# Minibinder design against NADH-quinone oxidoreductase subunit E

A tyrosine at the end of a helix, the first of an adjacent pair, marks the site studied here on NADH-quinone oxidoreductase subunit E from Bacteroidia. All structures and binding effects described are computed, and none is measured.

Target sequence: MSVKEIISKYPPEKSYLLMMLQEIQNNNEKNYIPEDALQNVAAYLNMTMGSIYGVVSYYSMLSLKPRGKYILRVCASPVCELVDDSLLSWLTEQLNVSVGGTTVDGLFTLETTECLGRCASAPAIMINNETYTNINTARLETLISELRMK

Starting binder, 88 residues: SSSSSRLQLLMQQLQIQQEALEKAKNHLDNDDGGGGDEDDEIAEIILENFLAFLKELAKKNPENKKELKKLEEAVQKVLRRVRRRRRS

Co-folded model of the target and the binder:
């Protein structure tokens, strides 16, 4: 679906900005909002680019930079860190990427997230829209290998 | 099958919106009263987005309508504060 088709689904009102942007991001192969798409939304809503950049900066799950096909989000809550604080460091080493970065092959992006009340099942990781609980490095290695073969 | 995926997307959007609400409230509570600048305009847009989302969610989830209306009222209070600052 094109960016203009997505935008046209919504009233030309600033109150639908997040819904437009989230749908644009979710339909993008690199899981981000390209600048030309942002310009189209700004024009549709009669917003300056400065204002729209400012609004986007308030939403931690929106990205203006290309991301990997698989977005790995590690729970950063203190409870999860007490259970196993090695997952994030293991992932940075295994993927050769810093937090917020995307692997050179463009396959994985590593991020952190706040706990969604899954502390009893810590440690937890989210891959795109799926949550994996009671995870360890052995299981992560298997999951990463499986994702690379897709 | 798509019902479960749709619910997960709605829950994610609710969390994003609540995070943005808290940032906007912190801006208003900690700001020195500079008023009418770009940050207040951004806060207004964020709060309007959250309000529109809550109204849509309440329509689609009548079993939670009372709880969602309480959240709408809280968002409206913050939005009125931002609008007053922008006019002064």
């Amino acid at each position: 679906m094109s960016v203009k088709e997505i935008i046209s689904k919504y009233p030309p009102e600033k109150s639908y900005l997040l819904m437009m942007l989230q749908e644009i991001q979710n339909n993008n192969e690199k899981n981000y909002i390209p600048e030309d798409a942002l310009q189209n939304v700004a024009a549709y809503l009669n917003m300056t680019m400065g204002s729209i950049y400012g609004v986007v900066s308030y939403y931690s799950m929106l990205s203006l930079k290309p991301r990997g096909k698989y977005i790995l989000r590690v729970c950063a809550s203190p409870v999860c860190e007490l259970v196993d604080d090695s997952l994030l460091s293991w992932l940075t080493e295994q993927l050769n990427v810093s937090v917020g970065g995307t692997t050179v092959d463009g396959l994985f992006t590593l991020e952190t997230t706040e706990c969604l009340g899954r502390c009893a099942s810590a440690p937890a990781i989210m891959i795109n829209n799926e949550t994996y609980t009671n995870i360890n490095t052995a299981r992560l290695e298997t999951l990463i290998s499986e994702l690379r073969m897709k | 099958s798509s019902s479960s995926s749709r619910l997960q997307l709605l829950m994610q959007q609710l969390q994003i919106q609540q995070e943005a609400l808290e940032k906007a409230k912190n801006h208003l509570d900690n700001d020195d009263g500079g008023g009418g600048d770009e940050d207040d305009e951004i806060a207004e847009i964020i709060l309007e987005n959250f309000l529109a989302f809550l109204k849509e969610l309440a329509k689609k989830n009548p079993e939670n309508k009372k709880e969602l209306k309480k959240l709408e009222e809280a968002v409206q209070k913050v939005l009125r504060r931002v609008r007053r600052r922008r006019r002064s």

The binder lays two helices against the target's Tyr58, Tyr59 and nearby residues. Each step edits the template, meaning the best design so far, and is compared with it. Edits are always to the binder, and the residues they contact are the target's.

Step 1. F53V shrinks a helix 2 phenylalanine that rests on target Met19. The variant is predicted to engage the target about as strongly as the template does. Valine still reaches Met19, so the ring seems dispensable.

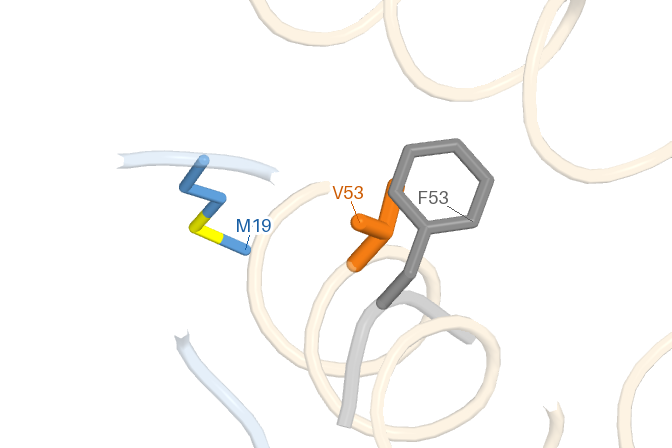
F53V beside target Met19, with the old side chain gray, the new one orange and target residues blue. Throughout, dashed lines are the polar contacts of just the one model drawn; the text counts only contacts that most of the models share.

Step 2. Q17E puts a charge on helix 1, where glutamine lies against target Leu18. The modelled complex is about as stable as before. Glutamate only grazes Leu18 and Tyr59, and binder Glu19 and Lys23 lose their hydrogen bonds, at no evident cost.

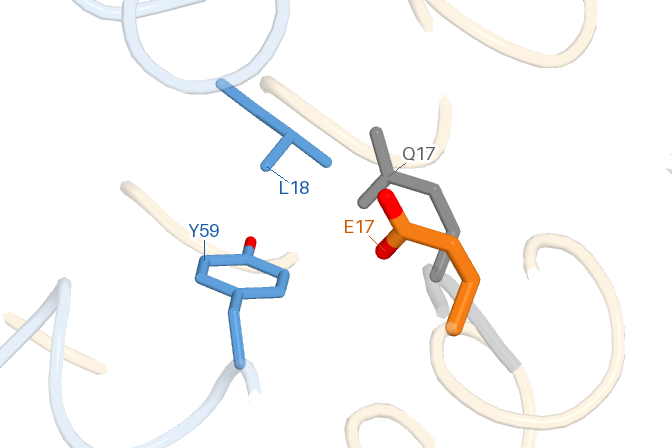
Q17E with target Leu18 and Tyr59.

Step 3. Q12M replaces a helix 1 glutamine that hydrogen-bonds to target Asn129. Predicted affinity holds steady. Methionine settles against Arg73 and Met126, and this packing may offset the lost bond.

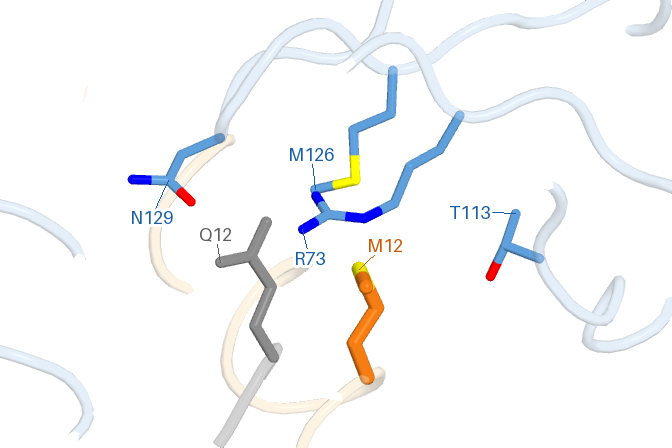
Q12M with target Arg73, Thr113, Met126 and Asn129.

Step 4. L9R, I46R, E48Q and E56Q come together. Binder Ile46 sits on the tyrosine pair, while the other three brush target Asn26, Ser15 and Tyr16, respectively. Against the template, the variant ranks far lower for predicted binding. Arg46 still meets both rings, but binder Glu19 and Lys23 lose their hydrogen bonds. A long, charged side chain may fit poorly there, though no edit is isolated.

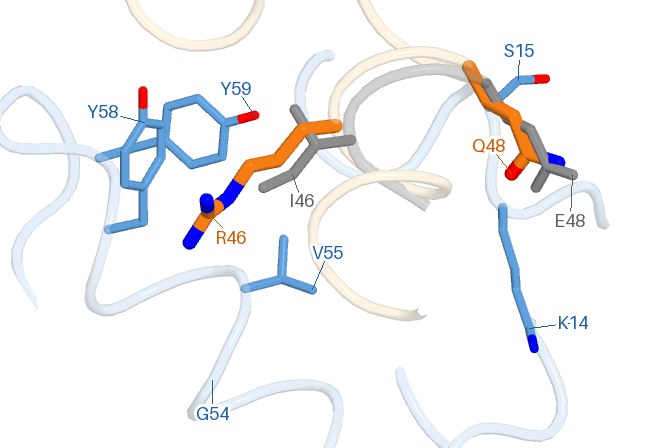
I46R and E48Q with target Lys14, Ser15, Tyr58 and Tyr59.

Step 5. Q15M, E48Q, N49D and E56N are combined. Binder Asn49, in helix 2, hydrogen-bonds to the backbone of target Lys14, Leu17 and Leu18; the others make only glancing contacts. With these edits, expected affinity is far lower, and no reliable pose emerges. Aspartate lacks asparagine's hydrogen-bond donor, which makes N49D a plausible but unproven cause.

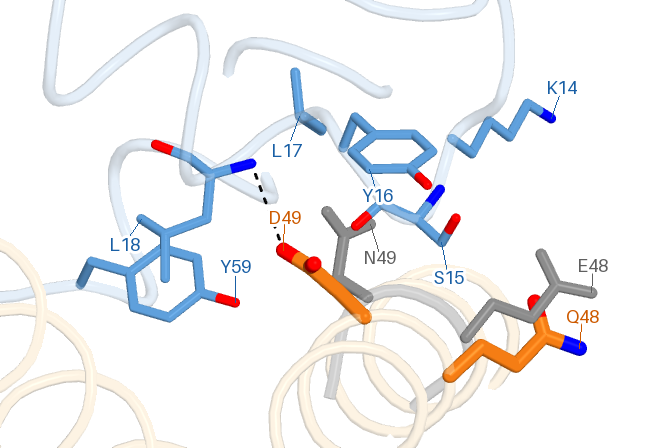
N49D and E48Q by the target stretch from Lys14 to Leu18.

Step 6. Q15L, Q17L, K23F and N49F replace polar side chains with hydrophobic ones. Binder Gln15 skims target Leu116, Gln17 meets Leu18, Lys23 bonds to the Tyr58 backbone, and Asn49 bonds to the backbone around Leu17. The variant is predicted to engage the target far less strongly, and its placement is uncertain. Phenylalanine cannot supply either residue's backbone bonds, which may explain the drop.

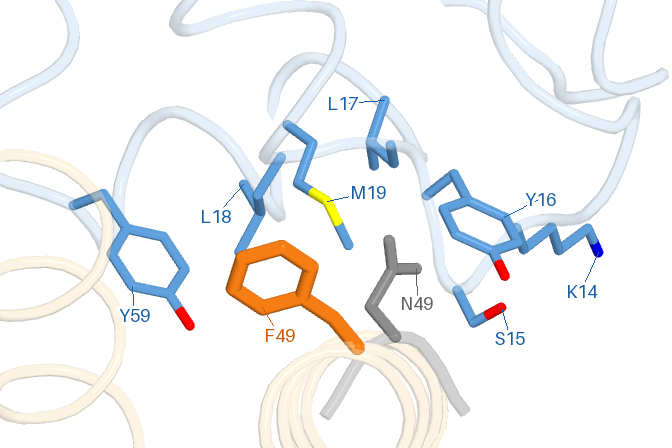
N49F by the target stretch from Lys14 to Met19.

Step 7. I46V trims one carbon from the helix 2 isoleucine on target Tyr58 and Tyr59. The edit is predicted to stabilize the complex, and the variant becomes the template. Valine touches the same rings, so the contacts do not explain the gain; a smaller side chain may simply seat more easily.

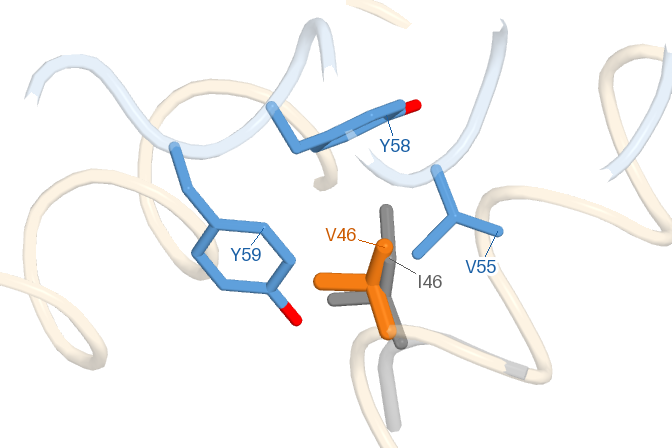
I46V with target Val55, Tyr58 and Tyr59.

Step 8. E19R, I45E, F53M and E56R come next. Binder Glu19 bonds to target Ser60, Ile45 lies on Lys14 and Val55, and the other two lightly touch Met19. Predicted affinity falls sharply. Glu45 forms a salt bridge with Lys14 and Arg56 bonds to Ser15 and Tyr16, but the Ser60 bond goes, as do binder Asn49's bonds to Leu17 and Leu18. The new polar contacts apparently cannot make up the difference.

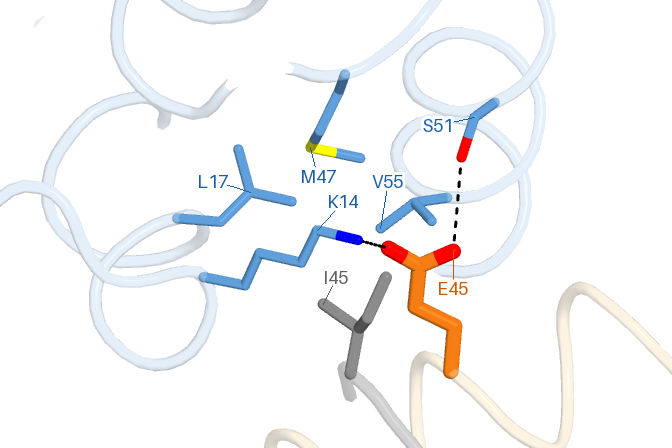
I45E with target Lys14, Ser51 and Val55.

Step 9. L9F enlarges a helix 1 leucine that has no lasting contact with the target. The variant ranks about level with the template for predicted binding. Phenylalanine finds no steady partner either, which probably explains the tie.

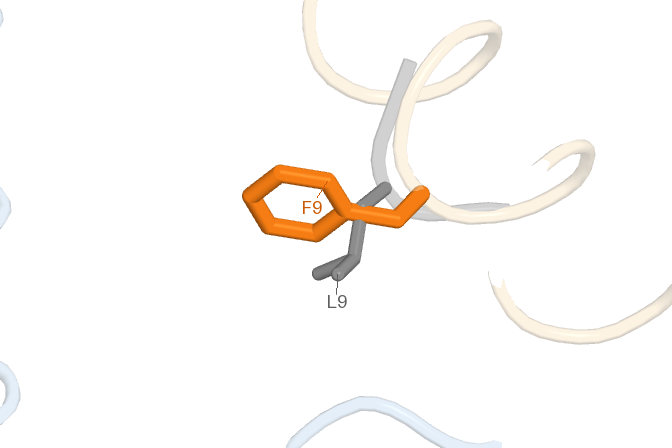
L9F, with no target residue near enough to be drawn.

Step 10. A43Q lengthens a helix 2 alanine at the edge of target Tyr58. With it in place, expected affinity is lower. Glutamine makes the same faint contact, while binder Ala20 comes away from Tyr59. The extra bulk may disturb how the helices sit on the tyrosines.

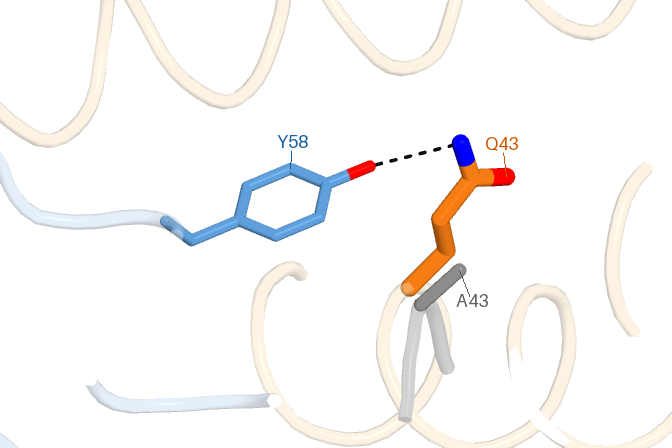
A43Q beside target Tyr58.

Step 11. Q15L, A24L, H27W and V46Y are made together. Binder Gln15 skims the target from Thr113 to Leu116, Ala24 and His27 graze Tyr58, and Val46 sits on both tyrosines. The variant is predicted to engage the target far less strongly. Tyr46 keeps both rings and Leu24 meets Tyr58, but the binder shifts and its Ile16 leaves Tyr59 and Met61. Crowding around the tyrosines is a likely reason.

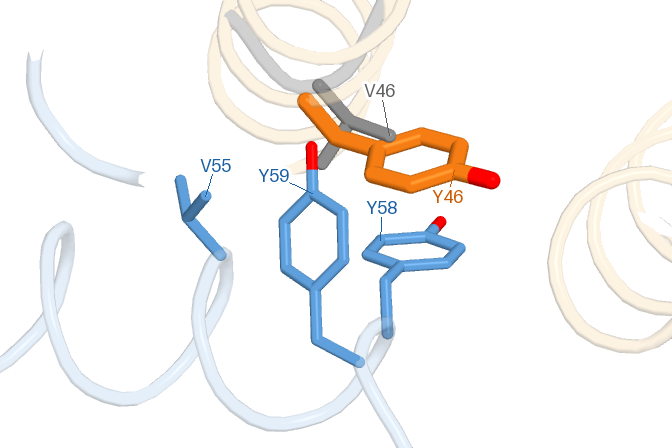
V46Y with target Val55, Tyr58 and Tyr59.

Step 12. Q13R, Q15M, Q17I and E19A all alter helix 1. The old residues, in order, brush target Gln22, skim the Thr113 stretch, rest on Leu18 and bond to Ser60. The set is predicted to destabilize the complex. Met15 lies against Glu114 and Cys115, but Ile17 and Ala19 lose contact, and binder Ile16 and Ala20 leave Tyr59. Helix 1 appears to loosen its hold.

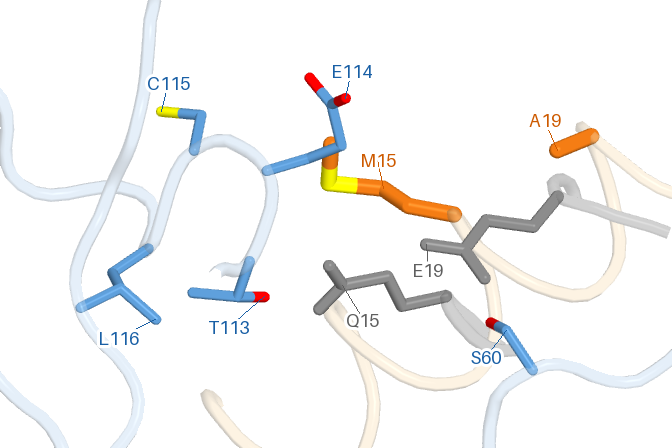
Q15M and E19A with target Ser60, Glu114 and Cys115.

Step 13. Q12L, H27V, E38H and I45M are combined. Binder Gln12 rests on target Met126, His27 and Glu38 are marginal, and Ile45 covers Lys14 and Val55. Predicted affinity drops steeply. Leu12 adds Met61, Met45 trades Lys14 for Ser51, and binder Asn49 no longer packs against Leu18. As in step 8, replacing Ile45 may unsettle Asn49, although other edits could be responsible.

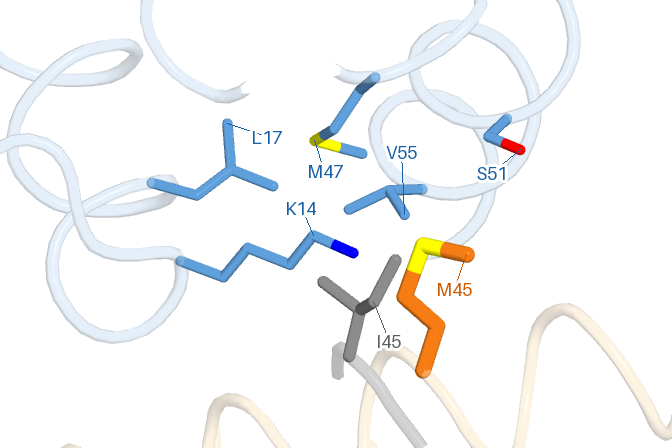
I45M with target Lys14, Ser51 and Val55.

Step 14. Q17L, part of step 6, now stands alone, replacing the glutamine on target Leu18. The variant ranks roughly equal to the template for predicted binding. Leucine moves to Tyr59 while binder Ile16 leaves it, perhaps an even exchange.

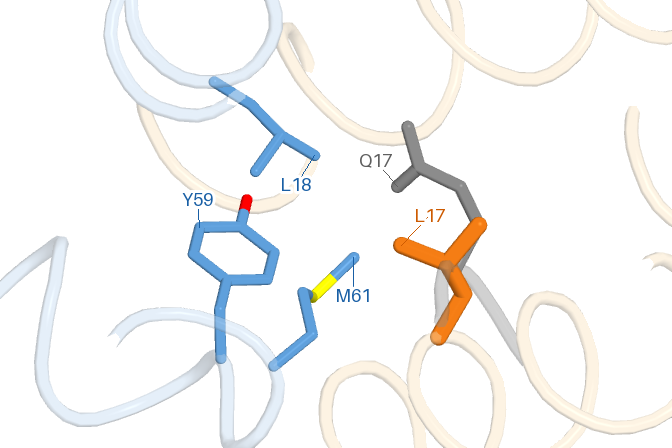
Q17L with target Leu18, Tyr59 and Met61.

Step 15. E19Q, E41W, A52Y and E56L arrive together. Binder Glu19 bonds to target Ser60, Glu41 forms a salt bridge with Lys14, Ala52 sits on Ser15, and Glu56 grazes Tyr16 and Met19. Once they are in, expected affinity is much lower. Trp41, Tyr52 and Leu56 meet Ser51, Ser15 and Tyr16, respectively, but the Ser60 bond and the salt bridge are gone. The added bulk seems a poor substitute for those polar links.

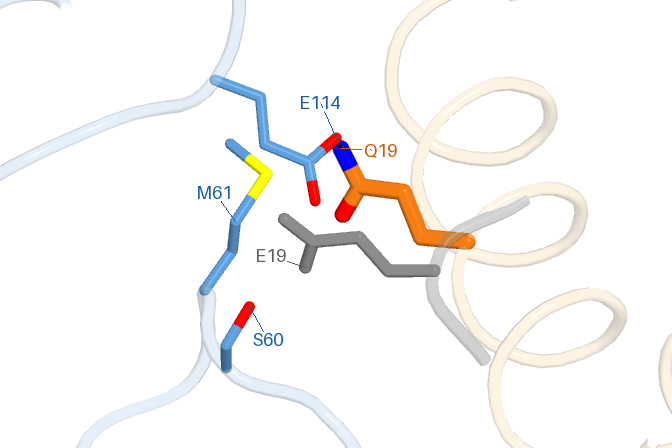
E19Q with target Ser60, Met61 and Glu114.

Step 16. L9F, I16M, D39E and F50Y are combined. Of the old residues, only Ile16 has steady contacts, with target Tyr59 and Met61. The variant is predicted to engage the target more strongly, and it becomes the template. Met16 also reaches Leu18, Gln22 and Leu62, and Phe9 now meets Gln22 and Glu23. Glu39 just brushes Tyr58, and Tyr50 has no steady partner. Flexible methionine may fill this largely hydrophobic patch better. L9F alone made no difference, but the credit cannot be assigned to any one edit.

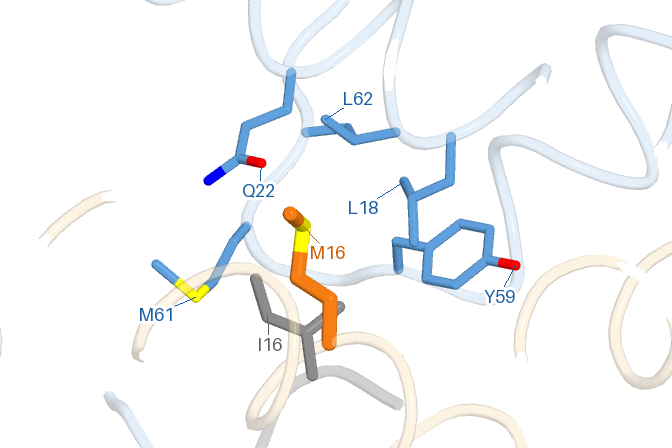
I16M with target Leu18, Gln22, Tyr59, Met61 and Leu62.

Step 17. A24I enlarges a helix 1 alanine that grazes target Tyr58. The modelled stability of the complex is essentially unchanged. Isoleucine presses on Tyr58, while binder Val46 swaps Tyr59 for Val55, so gains and losses may cancel.

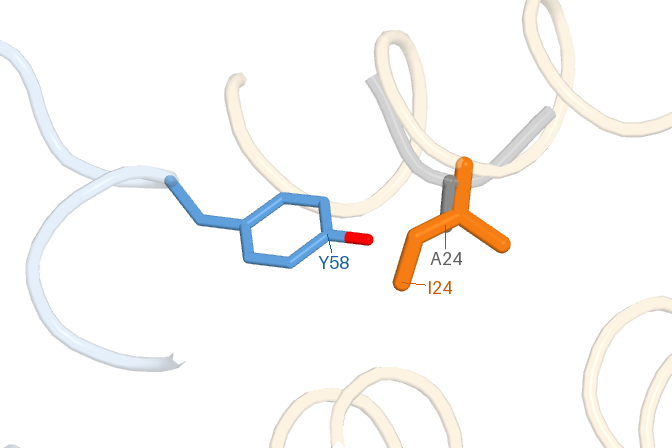
A24I beside target Tyr58.

Step 18. E19Y, K23Y, I42R and E56N come together. Binder Glu19, Lys23 and Glu56 hydrogen-bond to target Ser60, the Tyr58 backbone and Tyr16, respectively, and Ile42 covers Gly54, Val55 and Tyr58. Predicted affinity goes down sharply. Those bonds vanish, the binder shifts, and its Phe9 leaves Gln22. Arg42 keeps the old contacts but brings charge to a nonpolar surface, which may add to the loss.

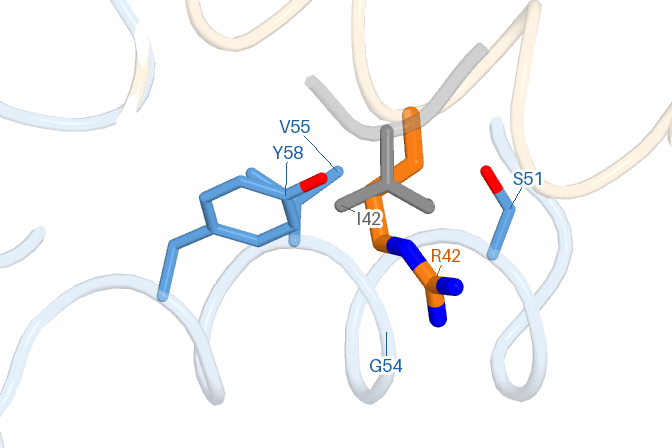
I42R with target Gly54, Val55 and Tyr58.

Step 19. Q15M replaces a glutamine that now rests on target Met61 and bonds to Thr113. The variant ranks about the same as the template for predicted binding. Methionine keeps Met61 and adds Met126, plausibly balancing the lost bond.

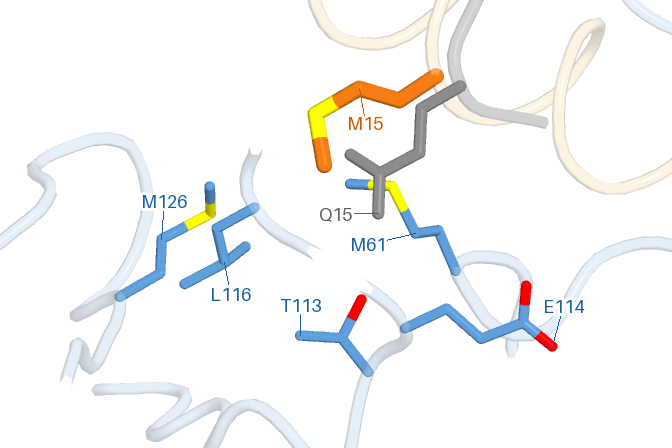
Q15M with target Met61, Thr113 and Met126.

The best design is that of step 16, carrying L9F, I16M, D39E, I46V and F50Y. Its predicted binding is far better than the starting binder's, and its interface is modelled with confidence.

Final binder: SSSSSRLQFLMQQLQMQQEALEKAKNHLDNDDGGGGDEEDEIAEIVLENYLAFLKELAKKNPENKKELKKLEEAVQKVLRRVRRRRRS

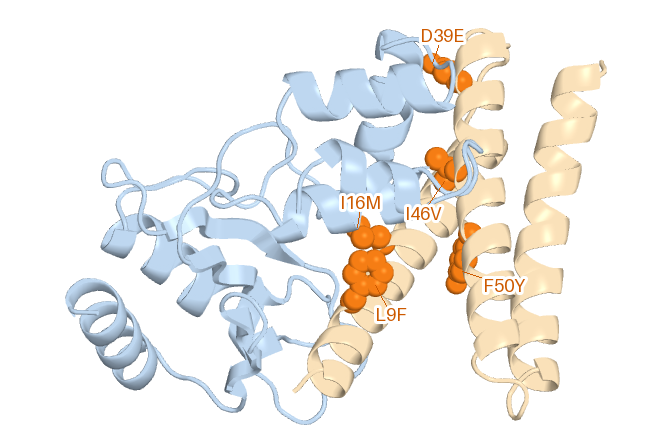
The final complex, with the target pale blue, the binder pale orange and side chains that differ from the start as orange spheres.

The predictions favor compact, nonpolar side chains around the target's Tyr58 and Tyr59: valine at binder position 46, alanine at 20 and 43, and isoleucine at 42 and 45 over neighbouring Val55. They also favor methionine at 16, spanning target Leu18, Tyr59, Met61 and Leu62, in company with phenylalanine at 9.

Around this core, the favored polar residues are binder Asn49 for the target backbone at Lys14, Leu17 and Leu18, Glu19 for Ser60, and Lys23 for the Tyr58 backbone. Every variant replacing one of them fares worse, though always with other edits present. Binder positions 12, 15, 17, 24 and 53 tolerate the single edits tried. The predictions argue against extra bulk at 43, large or charged side chains at 46, and giving up several hydrogen bonds at once for hydrophobic contact.